Scientist: How does a minibinder grip a site where greasy strands are bordered by loops mixing charged, polar and hydrophobic groups? The target is a phage baseplate protein.

Target: MAERLIRMGKVSSIDYENGMISVTYPDLDNSTTDNFPVFSLTDEYKMPGIGQEVLILHMSNGQSAGIVLGRYWNKGNRPPISGENVFRKELGKTIGEAYIQYADGSITLHDPTGASTLGNILSRLSALEREDESIKERLQAVEEKV

Starting binder: SLEEQQERDLDLFNELYSEEYPKYLEEFGISDADFDVAKLTPAERAGFAAMLGRIMAIVEAAQ

Colleague: It has to cover nonpolar surface while satisfying the polar groups it buries. All structures and binding outcomes here are computational estimates, not measurements. Substitutions are always in the binder, and each candidate is built on and compared with the current lead, initially the starting sequence.

Scientist: What about Leu10Ser/Phe13Leu? In the first helix, Leu10 rests against target Ile6 and Arg7, and Phe13 against Ile6.

Colleague: The calculation strongly disfavors it and finds no reliable binding mode. Both side chains shrink, probably leaving target Ile6 poorly covered.

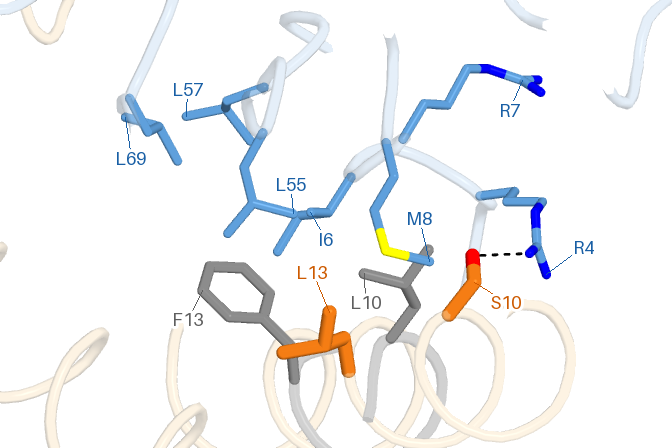
Leu10Ser/Phe13Leu near target Ile6 and Arg7, with old side chains gray, new ones orange and target residues blue. The close-ups each come from a single predicted structure, whose polar contacts are dashed; the discussion ignores those that don't recur across predictions.

Scientist: And Phe13Tyr/Asn14Gln/Glu60Met/Gln63Trp? Phe13 touches target Ile6, Asn14 hydrogen-bonds to the target backbone at Leu5 and Ile6, and Glu60 and Gln63, at the binder's far end, to that of Trp73.

Colleague: Predicted affinity is lower. Tyr13, Gln14 and Trp63 all reach additional target residues, but both bonds to Trp73 vanish and binder Leu10 leaves Ile6. The additions apparently fail to compensate.

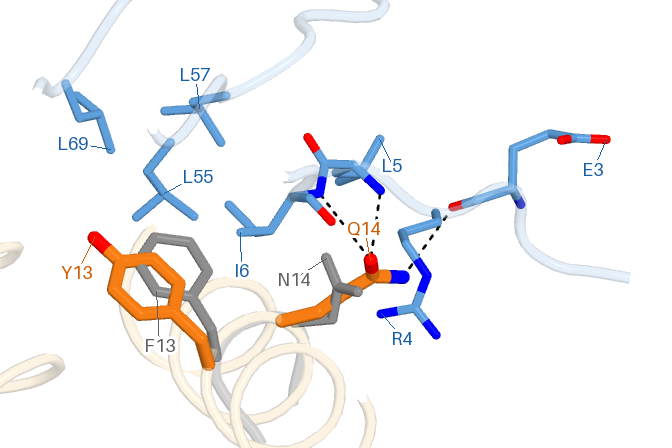
Asn14Gln and Phe13Tyr near target Glu3, Leu5, Ile6 and Leu55.

Scientist: In the binder's connecting loop, Phe35 contacts target Met59 and Asn61, while Asp36 hydrogen-bonds to target Ser64. How does Phe35Trp/Asp36Met fare?

Colleague: It is predicted to be highly deleterious, with no dependable placement. Tryptophan may crowd the loop, and methionine cannot replace aspartate's hydrogen bond.

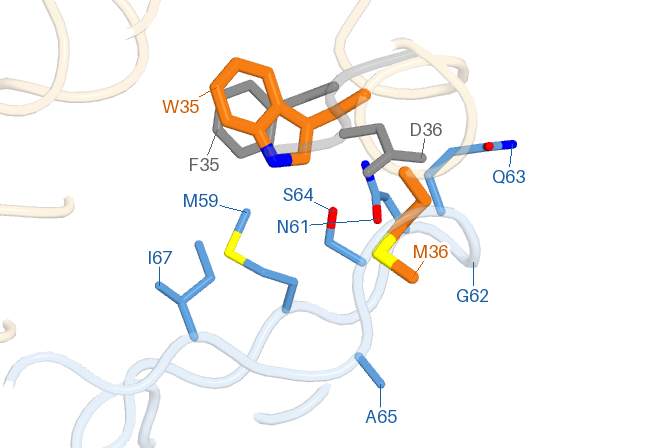
Phe35Trp/Asp36Met, superimposed on the earlier pose, near target Met59, Asn61 and Ser64.

Scientist: Consider Val37Ala/Leu52Glu. Loop residue Val37 meets target Phe39 and Ile67; Leu52, in the second helix, grazes target Phe39, Leu57 and Leu69.

Colleague: The predicted effect is strongly negative, and the complex becomes uncertain. Removing carbon while placing a charge beside hydrophobic residues is plausibly costly.

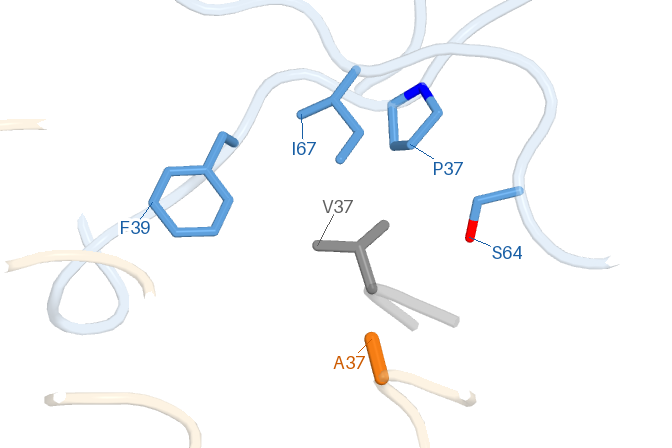
Val37Ala, superimposed on the earlier pose, near target Phe39 and Ile67.

Scientist: What of Gln6Phe/Ala33Gly? Gln6 only brushes target Met8, Glu53, Tyr72 and Asn74, and Ala33 brushes target Asn61 and Gln63.

Colleague: Predicted affinity falls sharply, without a credible pose. Such light contacts don't explain it, though glycine could loosen the loop.

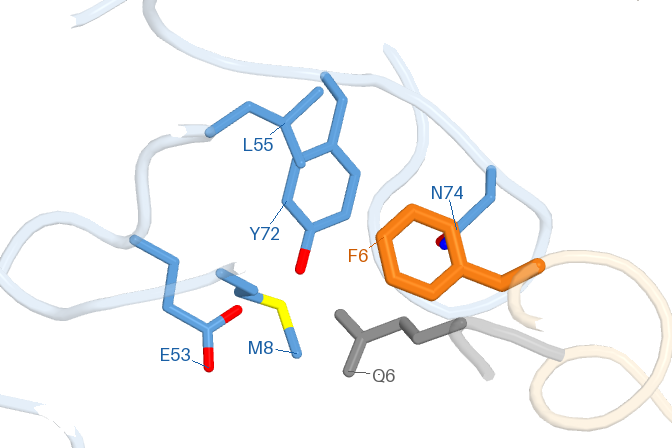
Gln6Phe near target Met8, Glu53, Tyr72 and Asn74.

Scientist: And Asp11Gln/Asp36Thr? Asp11 forms a salt bridge with target Arg4, and Asp36 bonds to target Ser64.

Colleague: This is heavily disfavored by the calculation, which cannot place it reliably. Glutamine forfeits the charge pairing, and branched threonine may suit the loop poorly.

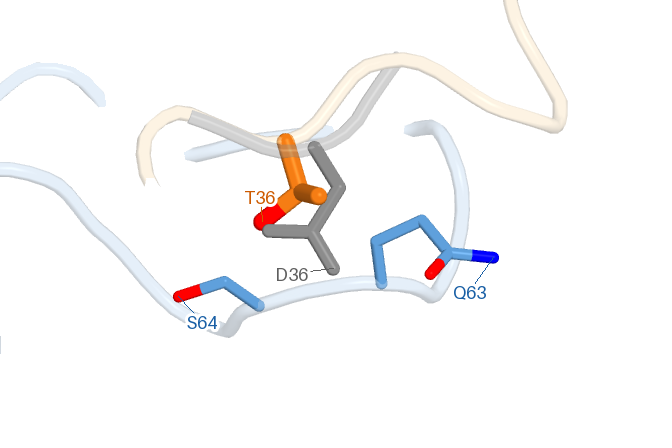
Asp36Thr near target Gln63 and Ser64.

Scientist: How about Gln6Arg/Ser18Ala/Asp36Asn/Met56Ile? Gln6 lies near target Glu53, Ser18 has no persistent contact, Asp36 bonds to target Ser64, and Met56 leans on target Tyr72.

Colleague: It is expected to enhance affinity and becomes the current lead, with all four carried forward. Arg6 pairs with target Glu53 and touches Met8. Asn36 bonds to the backbone of target Gln63, Ile56 scarcely reaches Tyr72, and Ala18 stays clear. The salt bridge is an appealing explanation, but it is not tested alone.

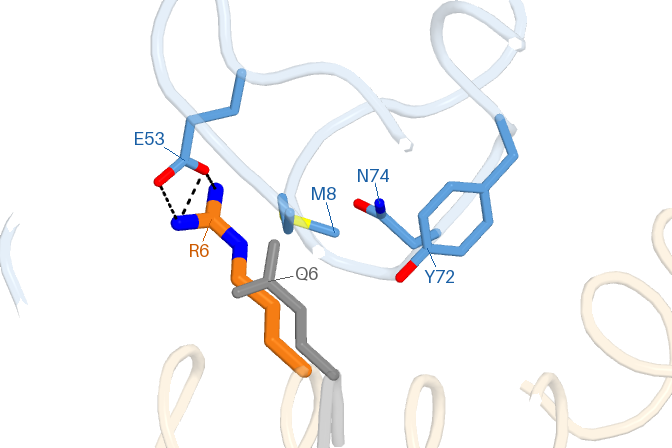
Gln6Arg near target Met8 and Glu53.

Scientist: Then Leu2Ile/Asn36Ser/Arg45Lys/Gln63Ala? These binder residues contact target Lys75, Gln63, Phe39 and Asn74, respectively, and Arg45 also bonds to the backbone of target Ser40.

Colleague: The predicted effect is negative. Lys45 and Ala63 retain their partners, but Ile2 disengages and Ser36 loses its hydrogen bond, so the cost may lie at those edges.

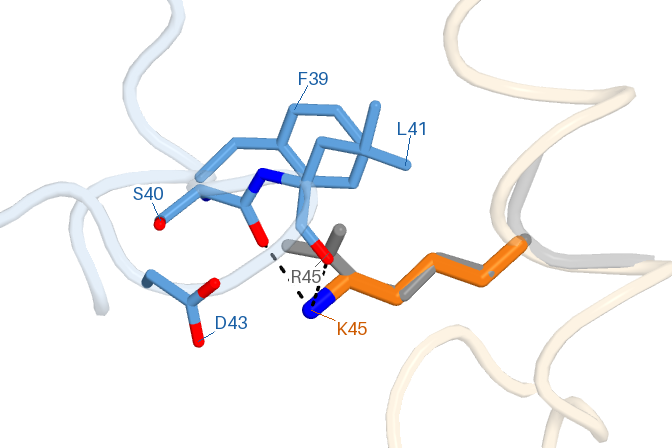
Arg45Lys near target Phe39, Ser40 and Leu41.

Scientist: What happens with Gln5Trp/Tyr17Met? In the first helix, Gln5 touches target Lys75, and Tyr17 spans target Leu5, Ile6 and Leu57.

Colleague: It is expected to reduce affinity greatly. Trp5 leaves Lys75 and Met17 keeps only Leu57, suggesting that a slender chain cannot cover what the ring does.

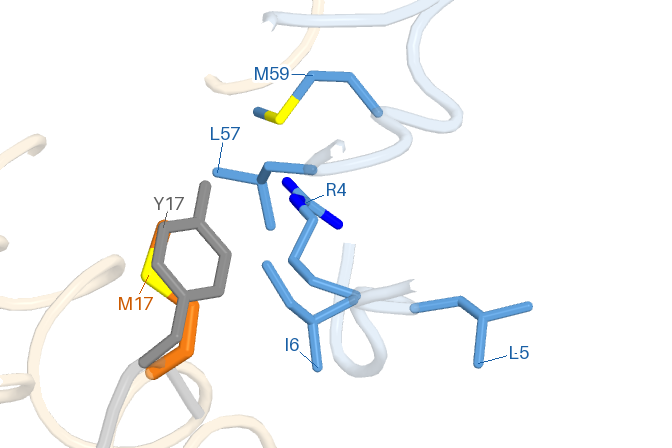
Tyr17Met near target Leu5, Ile6 and Leu57.

Scientist: And Leu10Asp/Phe35Tyr? Leu10 now covers target Ile6, Arg7 and Met8, while Phe35 sits on target Met59.

Colleague: Predicted affinity is far lower, with no convincing complex. Both put polar groups into nonpolar contacts, probably shedding water without adequate compensation.

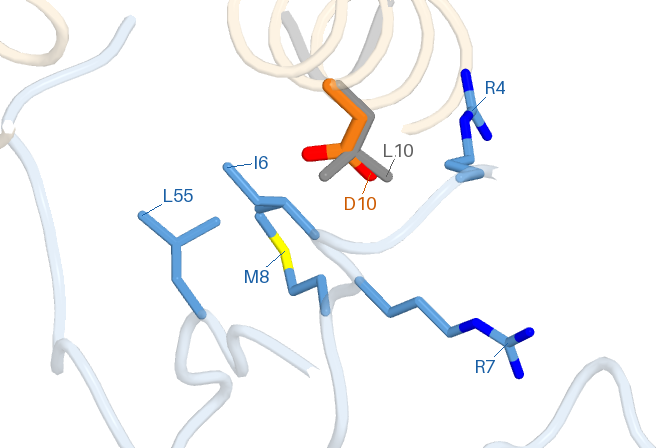
Leu10Asp, superimposed on the earlier pose, near target Ile6, Arg7 and Met8.

Scientist: Take Phe13Leu/Ala33Val/Phe48Leu/Glu60Arg. Phe13 contacts target Ile6, Leu55 and Tyr72; second-helix Phe48 contacts target Phe39 and Leu57. Ala33 and Glu60 bond to the target backbone at Gln63 and Trp73, respectively.

Colleague: The calculation disfavors it by a wide margin. Val33 keeps its bond, but Leu13 misses Leu55, Leu48 loses contact, and Arg60 drops the bond to Trp73. Binder Asp9 also releases Tyr72. Leucine may lack the reach needed at both positions.

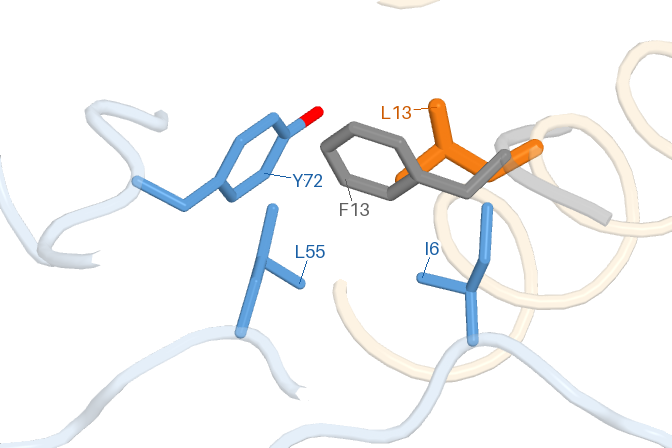
Phe13Leu near target Ile6, Leu55 and Tyr72.

Scientist: What about Val59Phe/Glu60Tyr, late in the second helix? Both original residues touch target Tyr72, and Glu60 also bonds to Trp73.

Colleague: It is predicted to be deleterious. Phe59 keeps Tyr72 and Tyr60 keeps the Trp73 bond, but Tyr60 leaves Tyr72 and binder Gln63 leaves Asn74. The extra bulk seems to find no new partners.

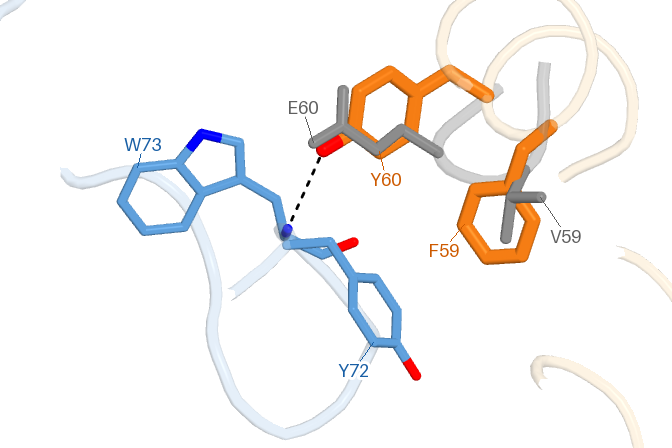
Val59Phe/Glu60Tyr near target Tyr72 and Trp73.

Scientist: And Glu7Tyr/Asp9Glu/Leu10Tyr/Asp11Gln? Glu7 and Asp11 pair with target Arg4, Asp9 hydrogen-bonds to target Tyr72, and Leu10 covers target Ile6 through Met8.

Colleague: The predicted effect is severely negative, leaving the pose unresolved. Arg4 loses both acidic partners, and tyrosine may be oversized at position 10, but the causes cannot be separated.

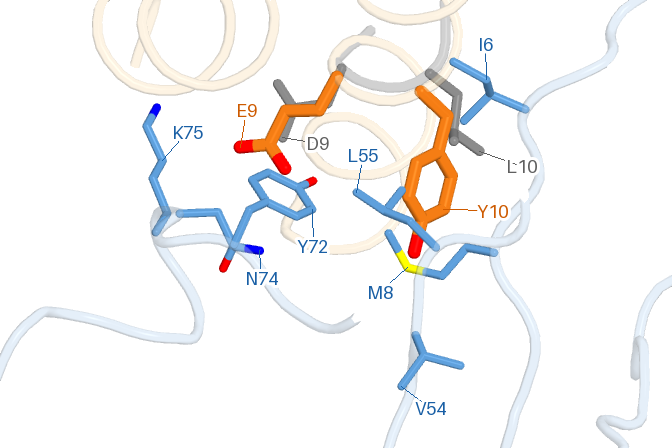
Leu10Tyr and Asp9Glu, superimposed on the earlier pose, near target Ile6, Met8 and Tyr72.

Scientist: How does Phe13Met/Gly53Gln do? Phe13 lies against target Ile6, Leu55 and Tyr72, while second-helix Gly53 has no lasting contact.

Colleague: The calculation favors it, so both substitutions enter the current lead. Met13 retains all three partners, and Gln53 skims target Leu41. Binder Gln5 regains a hydrogen bond to the backbone of Lys75, although contacts with Met8 fade. Flexible methionine may fit more comfortably, or replacing glycine may steady the helix.

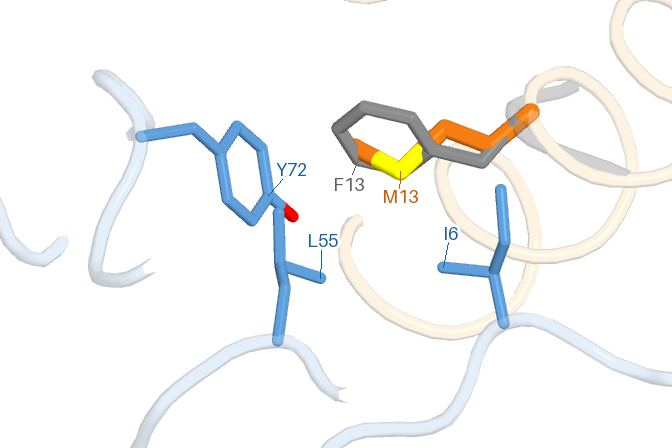
Phe13Met near target Ile6, Leu55 and Tyr72.

Scientist: Consider Leu2Phe/Tyr17Glu/Ala33Leu/Ile56Asp. Leu2 touches target Lys75 and Gly76, and Tyr17 covers target Leu5, Ile6 and Leu57. Ala33 bonds through its backbone to target Gln63, and Ile56 grazes target Leu55 and Tyr72.

Colleague: A large reduction in affinity is expected, and no trustworthy pose emerges. Two new carboxylates facing hydrophobic surface are the likeliest problem.

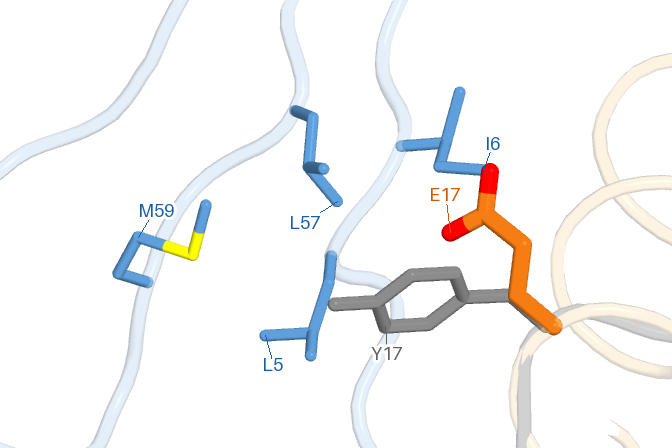
Tyr17Glu, superimposed on the earlier pose, near target Leu5, Ile6 and Leu57.

Scientist: And Asn14Pro/Leu52Val? Asn14 bonds to the target backbone at Leu5 and Ile6, and Leu52 now nestles against target Phe39 and Leu69.

Colleague: It is predicted to be very deleterious, with the binding mode in doubt. Proline cannot supply those bonds and probably distorts the helix, while valine has less reach.

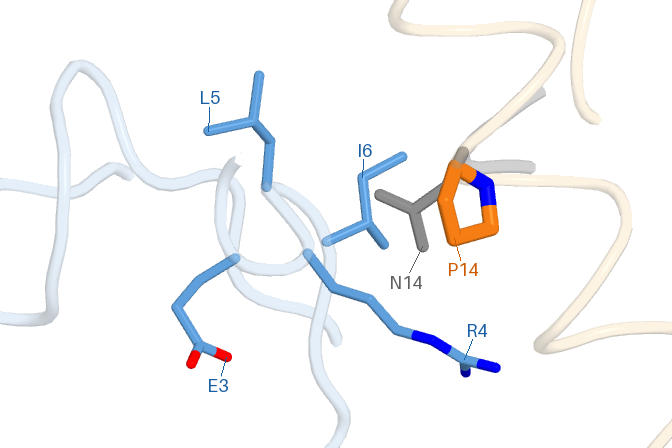
Asn14Pro near target Leu5 and Ile6.

Scientist: What about Leu2Phe/Glu7Gln/Asp32Gly/Glu60Met? Leu2 touches target Lys75 and Gly76, and Glu7 pairs with target Arg4. Asp32 bonds through its backbone to target Asn61, and Glu60 bonds to target Trp73.

Colleague: It is predicted to be roughly neutral, so the current lead stays. Phe2 keeps Lys75, Gly32 keeps the backbone bond, and Gln7 hardly reaches Arg4. Met60 trades its hydrogen bond for contact with Tyr72 as well as Trp73. These positions seem tolerant, though gains and losses could cancel.

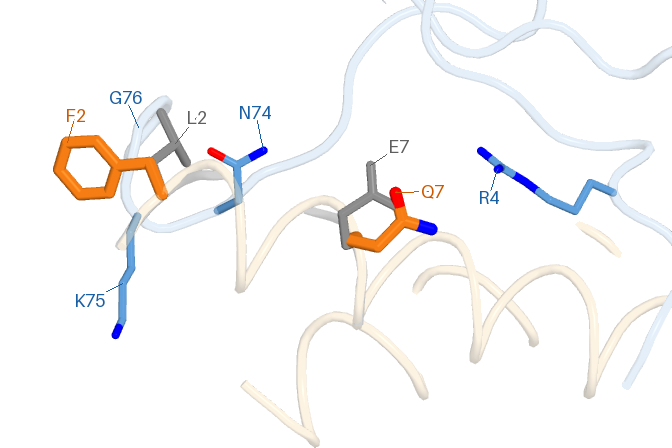
Leu2Phe and Glu7Gln near target Arg4, Lys75 and Gly76.

Scientist: Which design comes out best overall?

Colleague: The one carrying Gln6Arg/Phe13Met/Ser18Ala/Asp36Asn/Gly53Gln/Met56Ile. Its modelled interface is confident, and its predicted affinity is much higher than at the start.

Final binder: SLEEQRERDLDLMNELYAEEYPKYLEEFGISDADFNVAKLTPAERAGFAAMLQRIIAIVEAAQ

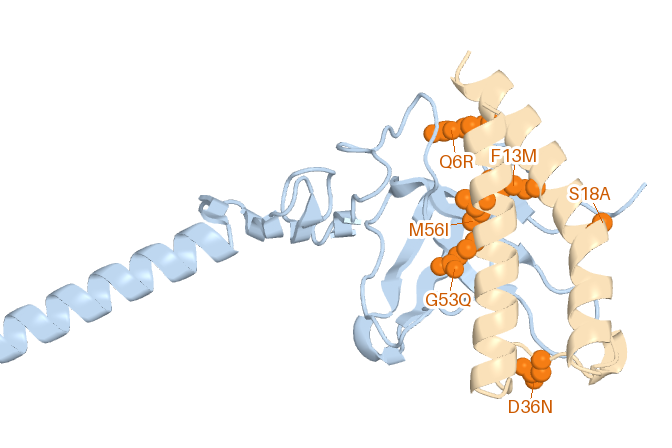
The final complex, with the target pale blue, the binder pale orange and side chains differing from the start as orange spheres.

Scientist: So what does this target want?

Colleague: Substitutions come in groups, so individual preferences remain inferences. The predictions favor hydrophobic coverage from binder Leu10, Met13 and Tyr17 around target Ile6, Phe35 on target Met59, and Val37, Phe48 and Leu52 around target Phe39. Around these they favor matched polar partners: binder Arg6 for target Glu53, Asp11 for Arg4, Asp9 for Tyr72, and Asn14 for the backbone of Leu5 and Ile6, with asparagine also suiting loop position 36. Binder positions 2, 7, 32 and 60 allow some variation. The predictions argue against burying acids, trimming the central hydrophobic side chains, putting proline in the first helix, or adding bulky rings merely to gain contact.